Interviewer: What is the target, and where does the binder sit?

Designer: It is the bacterial UPF0303 protein FAES_1680. The site is mostly helices and loops, mixing charged, polar and aromatic side chains. All structures and outcomes here are computed predictions, not measurements.

Interviewer: The target sequence is: MNSSIDRDLAQIAHQEAQLQFDTFDADTAWQLGTLLKEAVAARHKAVSIEIRLVGQPLFFYAMPGTTPDNDDWIRRKRNVVERFHRSSYAMGLELARKQTSLDDKWGLPVRDYAPHGGSFPIWLRGTFVGTITISGLPQREDHSIVVAVLADWLNKPLAQLALTEAV

The starting design, a 65-residue minibinder, is: MSKREKEFLEEFDDMFYYFLLKFLTKNGLLNGSEITDEVVKKIDAEKFLAEFEKFYPFFLKLRQE

Computed backbone of the complex, before any changes:
């Protein structure tokens, strides 16, 4: 058992439990998407950003320097979260810990599913309603930026939620 | 126990932990990440069953391919 992966998995489970919404609508998506763009721009980086309710896109922005490959990564990361209702990073770390893949364990092809950090579930009053996804940075960084923006928006202390070795 | 039964229980255990953690946090029963026997004893059975009845069909659907 890899203690670093176990520590990260426990922390991400905590993030997903704490970062739940009481309200979420199109205005929420616009504001969060804008904050994500600003957070990434402040780091002098670029990502594509998607905020999507199941079946209904609410926000998409491709920062300058991104490519259609980032759009495909967003779709594949989103598909993991929509299937399992867990962040794409948590699913990727669990698969690595168990030394398996979505194809081997679940029959899910890599062409359509990327268990790779950057997609996060939107929980609205206990119900899974959608995803927030970015693509363009290393997966731990993609995941962590989404968490940081969500923690600030929801008034949750980031220091208690952040992955311990990401700083 | 058969291989299929062992896989079902392992998969359920993984997904149920996530469901339980989220349920306890949303209902104000858990502030950290540690689930203790004391926390579990405070669960409102009616609220738990209502949410579990949404979770379990979702879990079964995952396994249908």
């Amino acid at each position: 058992m890899n203690s670093s992966i176990d520590r990260d998995l426990a922390q991400i489970a905590h993030q997903e439990a704490q970062l739940q919404f009481d309200t979420f609508d199109a205005d929420t998506a616009w504001q969060l998407g804008t904050l994500l763009k600003e957070a990434v721009a402040a780091r002098h980086k670029a990502v594509s950003i998607e905020i999507r309710l199941v079946g209904q896109p609410l926000f998409f922005y491709a920062m300058p320097g991104t490519t259609p490959d980032n759009d495909d990564w967003i779709r594949r990361k989103r598909n993991v979260v929509e299937r399992f209702h867990r962040s794409s990073y948590a699913m990727g770390l669990e698969l690595a810990r168990k030394q398996t893949s979505l194809d081997d364990k679940w029959g899910l092809p890599v062409r359509d599913y990327a268990p790779h950090g950057g997609s996060f579930p939107i929980w609205l009053r206990g119900t899974f309603v959608g995803t927030i996804t970015i693509s363009g940075l290393p997966q731990r960084e993609d995941h962590s930026i989404v968490v940081a923006v969500l923690a600030d928006w929801l008034n949750k202390p980031l220091a208690q939620l952040a992955l311990t070795e990401a700083v | 126990m058969s291989k299929r039964e062992k896989e079902f229980l392992e998969e359920f255990d993984d997904m149920f932990y996530y469901f339980l953690l989220k349920f306890l946090t949303k209902n104000g029963l858990l502030n950290g990440s540690e689930i203790t026997d004391e926390v579990v004893k405070k669960i409102d059975a009616e609220k738990f069953l209502a949410e579990f009845e949404k979770f379990y069909p979702f879990f079964l659907k995952l396994r249908q391919e």

How does the binder fare with E11→L + L30→A, in its first helix and the following loop?

Designer: Predicted affinity decreases. Binder E11 lies against target K105 and W106, while L30 only grazes target Q18. The variant cannot be placed reliably. Losing a negative charge beside a lysine may hurt, but the two edits cannot be separated.

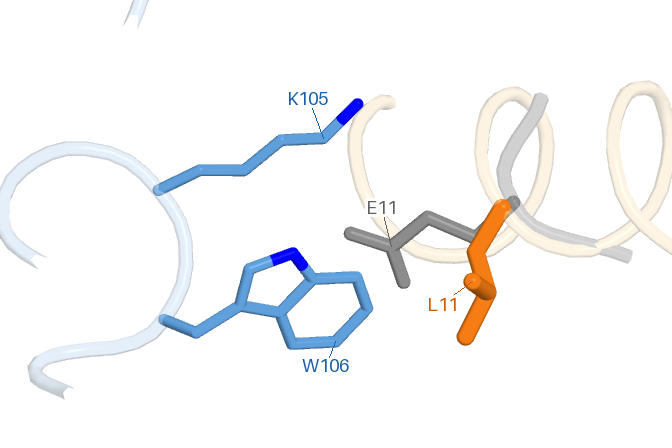
E11→L near target K105 and W106, with the old side chain gray, the new one orange and target residues blue. These views use one predicted model apiece and draw its polar contacts as dashes; the description keeps to bonds found in a majority of the models.

Interviewer: What about F58→K, in the third helix?

Designer: It is predicted to diminish binding. Binder F58 rests against target F84 and H85. The lysine variant's position is uncertain, but a flexible, charged chain probably suits that aromatic patch poorly.

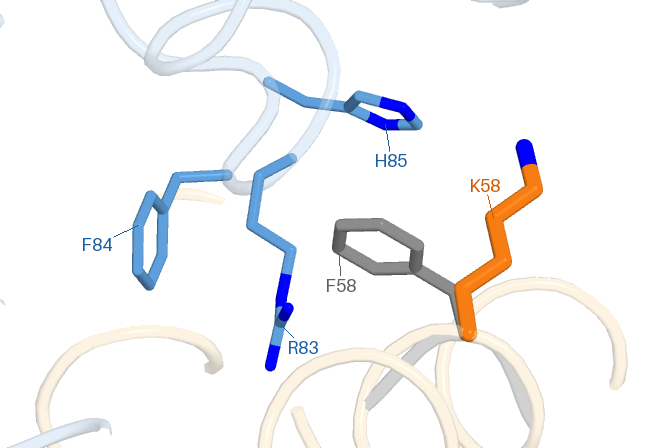
F58→K laid onto the earlier design's pose, near target R83, F84 and H85.

Interviewer: And K26→R, in the first helix?

Designer: Predicted affinity increases greatly, and this becomes the baseline. Lysine touches target R125; arginine keeps that contact, reaches target G126 and hydrogen-bonds to target Q20. Its broad guanidinium group, rich in hydrogen-bond donors, seems to suit these loops. Elsewhere, binder E11 gains a salt bridge to target K105, and binder M15 meets target R86.

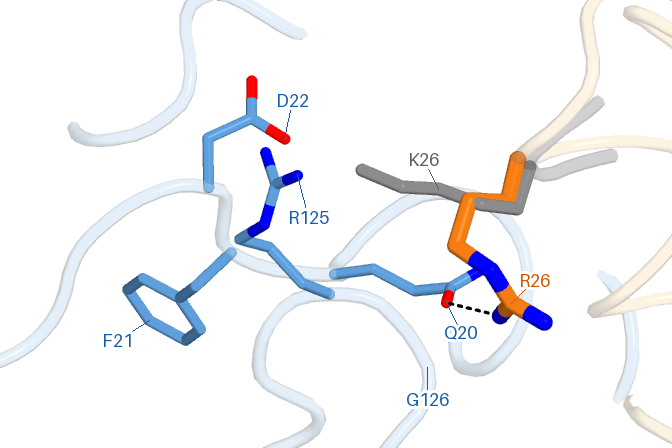
K26→R near target Q20, R125 and G126.

Interviewer: What does L21→I do in the same helix?

Designer: The variant is far less likely to bind, by the model. Binder L21 sits against target A13. Isoleucine branches closer to the backbone and may fit badly there, though without a dependable pose that is conjecture.

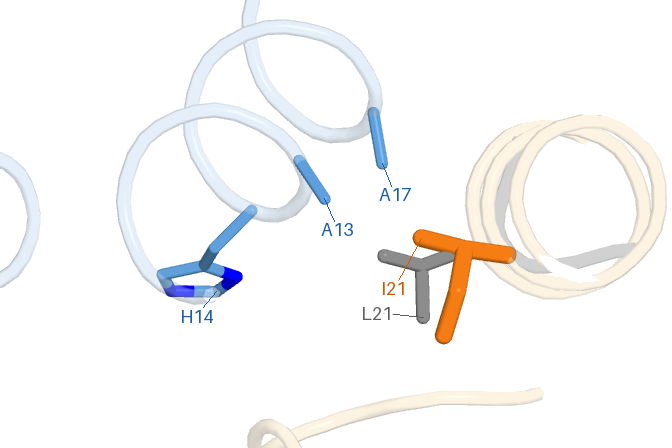
L21→I laid onto the earlier design's pose, near target A13, H14 and A17.

Interviewer: How about E11→D + D14→N, earlier in that helix?

Designer: Predicted affinity decreases sharply. In the baseline, binder E11 forms a salt bridge with target K105, and binder D14 with target K98, despite the like charge of target E94 nearby. The edits shorten one acid and neutralize the other. No trustworthy pose emerges, and this pair alone cannot show which is responsible.

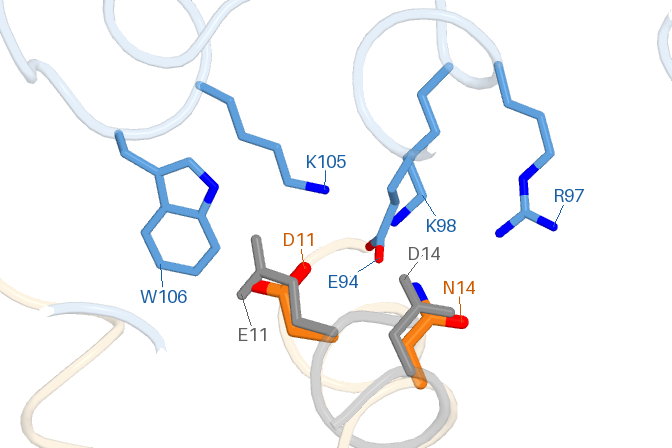
E11→D + D14→N laid onto the earlier design's pose, near target E94, K98 and K105.

Interviewer: And D14→T + G32→T, pairing that helix with the loop?

Designer: That is far inferior by the score. The variant's placement is unresolved, but threonine cannot form binder D14's salt bridge to target K98. Binder G32 makes a backbone hydrogen bond to target H14, and replacing glycine may restrict the loop. Either could matter.

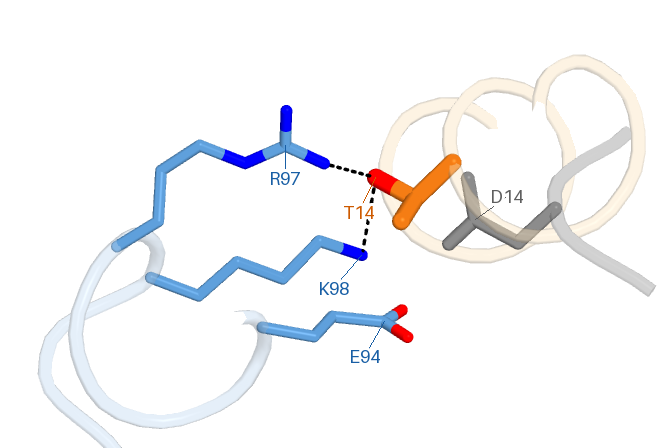
D14→T near target E94, R97 and K98.

Interviewer: What happens with S33→A, in the loop?

Designer: Predicted affinity is about the same, so the baseline stays. Serine's contact with target H14 becomes marginal with alanine. Binder contacts with target E94 and R86 also drop away, as does binder N31's backbone hydrogen bond to target Q18. The serine hydroxyl appears dispensable.

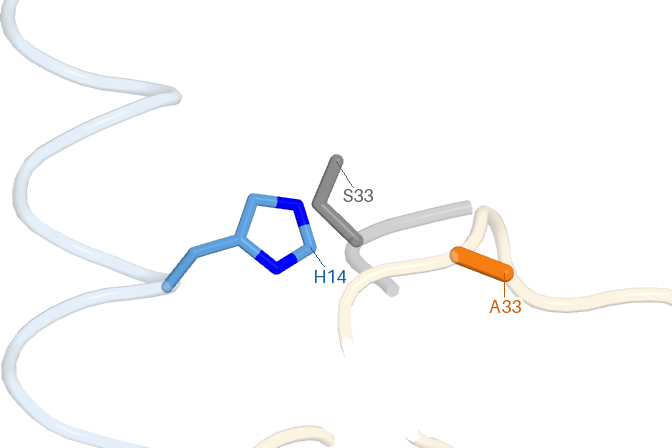
S33→A near target H14.

Interviewer: What about E11→D by itself?

Designer: It is predicted to boost binding and is carried forward. Glutamate pairs with target K105 alone, whereas the shorter aspartate bridges both K98 and K105 and still touches target W106. Binder M15 loses its contact with target R86. This suggests that D14→N, alone or in combination, causes the earlier pair's decline.

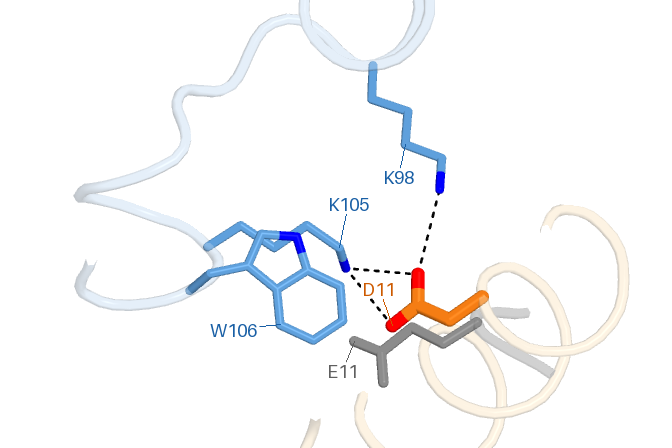
E11→D near target K98, K105 and W106.

Interviewer: How does F58→L compare?

Designer: Predicted affinity decreases steeply. Phenylalanine lies against target F84 and H85, but leucine only brushes H85, and binder L62 loses its backbone hydrogen bond to target R83. Taken with the lysine variant, this implies that the patch favors a broad ring, and that hydrophobicity alone is insufficient.

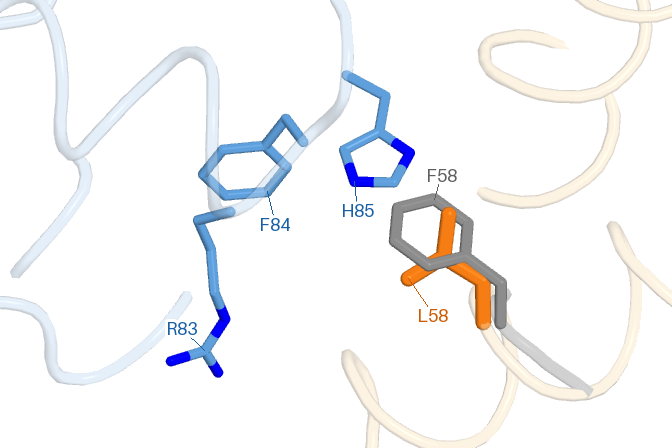
F58→L near target R83, F84 and H85.

Interviewer: And L21→F?

Designer: It is inferior by the score. Leucine's close contact with target A13 gives way to glancing ones with A13, H14 and A17, and binder R26 loses its hydrogen bond to target Q20. As with isoleucine, the problem is probably shape, since all three residues are hydrophobic.

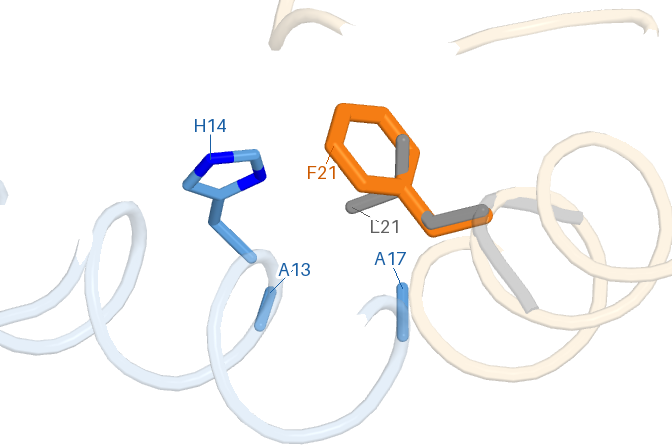
L21→F near target A13, H14 and A17.

Interviewer: What does E65→F do at the binder's C-terminus?

Designer: The score is essentially unchanged, and the edit is not kept. Both side chains lean on target R83, so this terminal position seems indifferent to the choice between an acid and a ring.

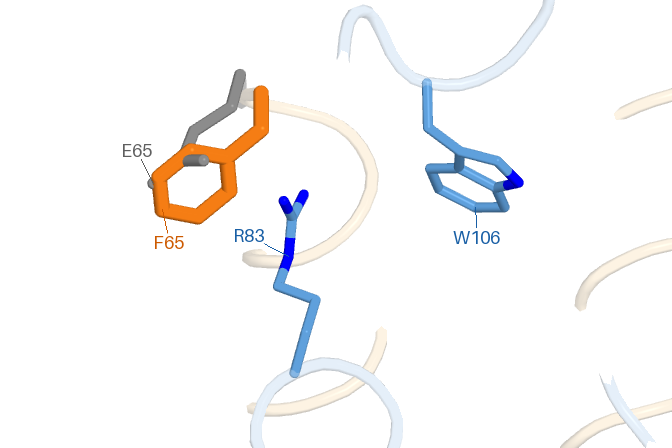
E65→F near target R83 and W106.

Interviewer: How about R26→Y?

Designer: By the model, this variant is less likely to bind. Tyrosine touches target Q20 and R125 but lacks arginine's hydrogen bond to Q20 and its contact with target G126. Binder K22 stops packing against Q20, and binder L62 loses its hydrogen bond to target R83. A new hydrogen bond from binder Y18 to target R86 and contact between binder R63 and target W106 apparently do not compensate.

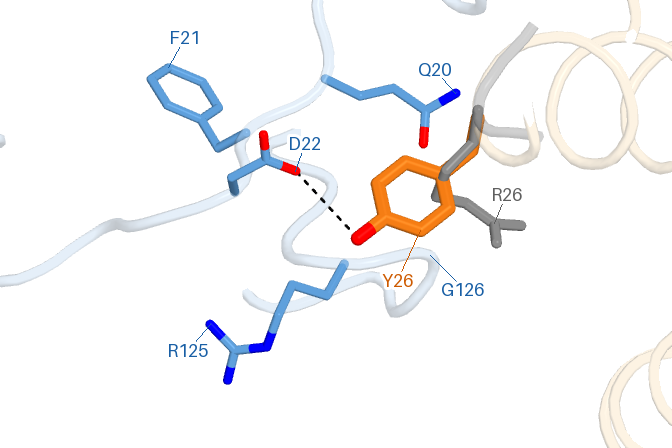
R26→Y near target Q20, R125 and G126.

Interviewer: What about K22→Q + R63→Y, in the first and third helices?

Designer: Predicted affinity increases, making this the baseline. Binder Q22 keeps lysine's contacts with target A17 and W123 and the backbone hydrogen bond to target Q20, though it no longer packs there. Binder Y63 settles against target W106, which arginine only skims. Meanwhile, binder D11, D14 and Y17 lose packing against target W106, E94 and A13, respectively. The aromatic pairing could explain the gain, but neither edit is isolated.

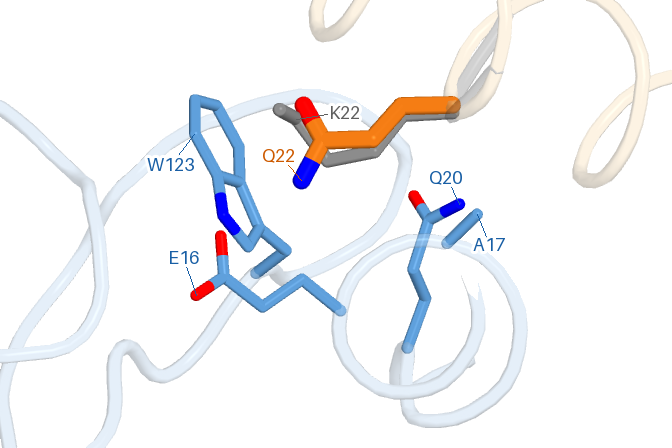
K22→Q near target A17, Q20 and W123.

Interviewer: And D11→G?

Designer: The edit is predicted to diminish binding. The salt bridges to target K98 and K105 vanish, and glycine makes no lasting contact in their place. Its flexibility may also loosen the binder's helix.

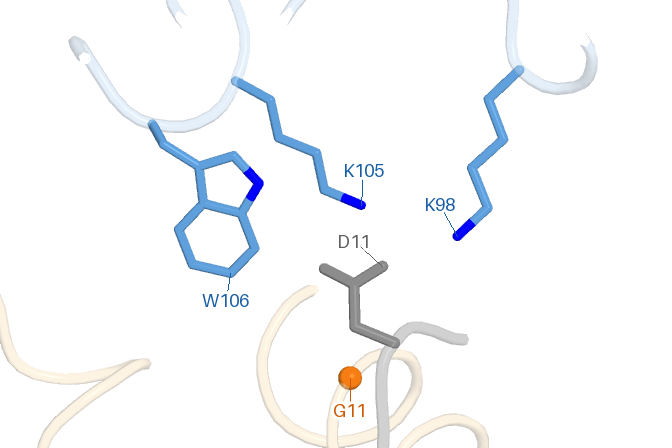
D11→G near target K98, K105 and W106.

Interviewer: How does R26→F fare?

Designer: Predicted affinity decreases. The ring lies against target Q20, R125 and G126 but cannot supply arginine's hydrogen bond. Binder L21 gains contact with target H14, while binder N31 loses its bond to target Q18. Both aromatic replacements lack the hydrogen bond to Q20, suggesting that it is part of arginine's advantage.

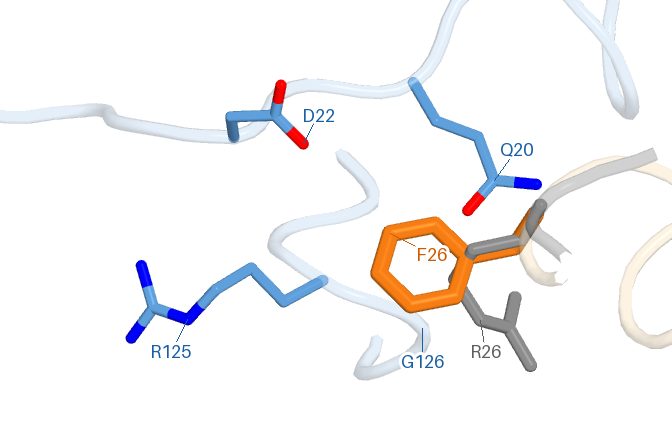
R26→F near target Q20, R125 and G126.

Interviewer: What happens with T25→L, one residue earlier?

Designer: The variant is far inferior by the score. Leucine touches target A17 and Q18 just as threonine does, while binder N31 loses its backbone hydrogen bond to Q18. Extra bulk may crowd this spot, but the contacts alone do not explain so large a drop.

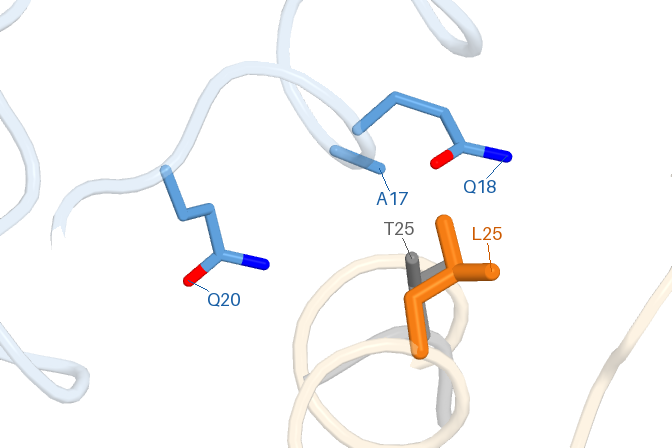
T25→L near target A17, Q18 and Q20.

Interviewer: And Q22→M?

Designer: Predicted affinity holds about level, so glutamine stays. Methionine preserves the position's contacts and adds packing against target E16 and Q20, and binder S33 meets target H14. However, binder R26 loses its hydrogen bond to Q20, so gains and losses may cancel.

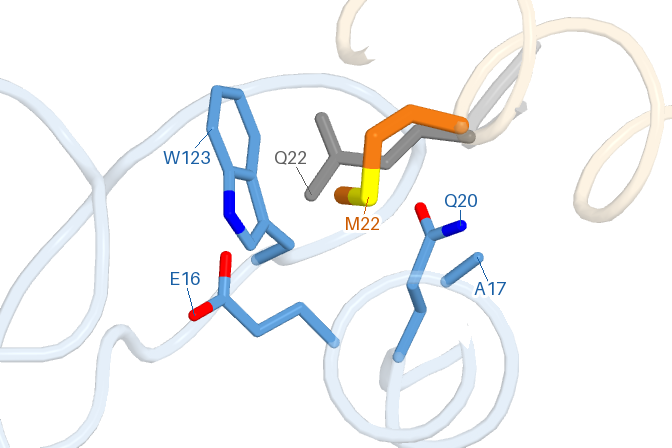
Q22→M near target E16, A17, Q20 and W123.

Interviewer: What about T25→V?

Designer: It is about as likely to bind, by the model, and is not kept. Valine resembles threonine in shape and retains contact with target A17 and Q18. Binder Y17 and Y18 gain contacts with target A13 and E16, while binder D11 nears the like-charged target E94. Binder N31's hydrogen bond disappears here too, so size is the likelier explanation for leucine's result.

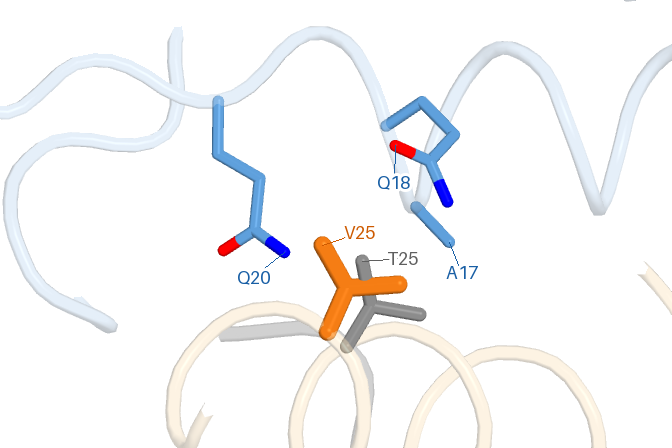
T25→V near target A17, Q18 and Q20.

Interviewer: Which design comes out best overall?

Designer: The one carrying E11→D + K22→Q + K26→R + R63→Y. It is far superior to the start by the score, and its interface is predicted with confidence. Its sequence is: MSKREKEFLEDFDDMFYYFLLQFLTRNGLLNGSEITDEVVKKIDAEKFLAEFEKFYPFFLKLYQE

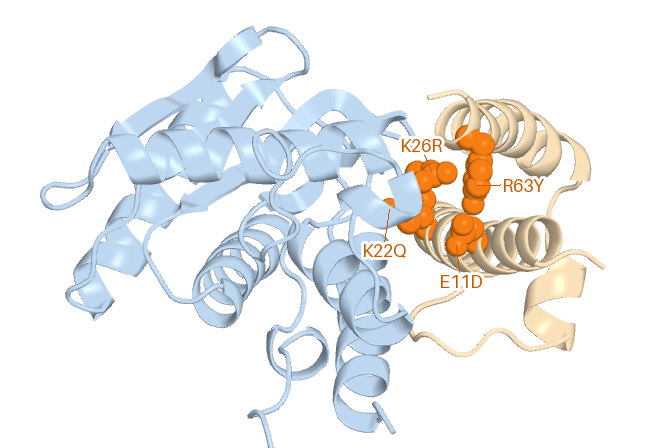
The final complex, with the target pale blue, the binder pale orange and side chains that differ from the start as orange spheres.

Interviewer: What does this target want from a binder?

Designer: The predictions favor acids early in the binder's first helix: D11 pairing with target K98 and K105, and D14 with target R97 and K98, although D14 is only ever edited alongside another residue. Binder Y18, never varied, touches target A13 and R86 and hydrogen-bonds to target E94.

Further along, they favor close fit: leucine at binder position 21 against target A13, and compact threonine or valine at 25 against target A17 and Q18. Position 22 accepts glutamine or methionine beside target W123, while 26 prefers arginine, which hydrogen-bonds to target Q20.

On the third helix, they favor phenylalanine at 58 against target F84 and H85, with binder L62 alongside and possibly tyrosine at 63 against target W106. Binder positions 33 and 65 tolerate the edits tried. The predictions argue against removing the acids at 11 and 14, reshaping the leucine at 21, enlarging 25, putting a ring at 26 or taking the ring away from 58.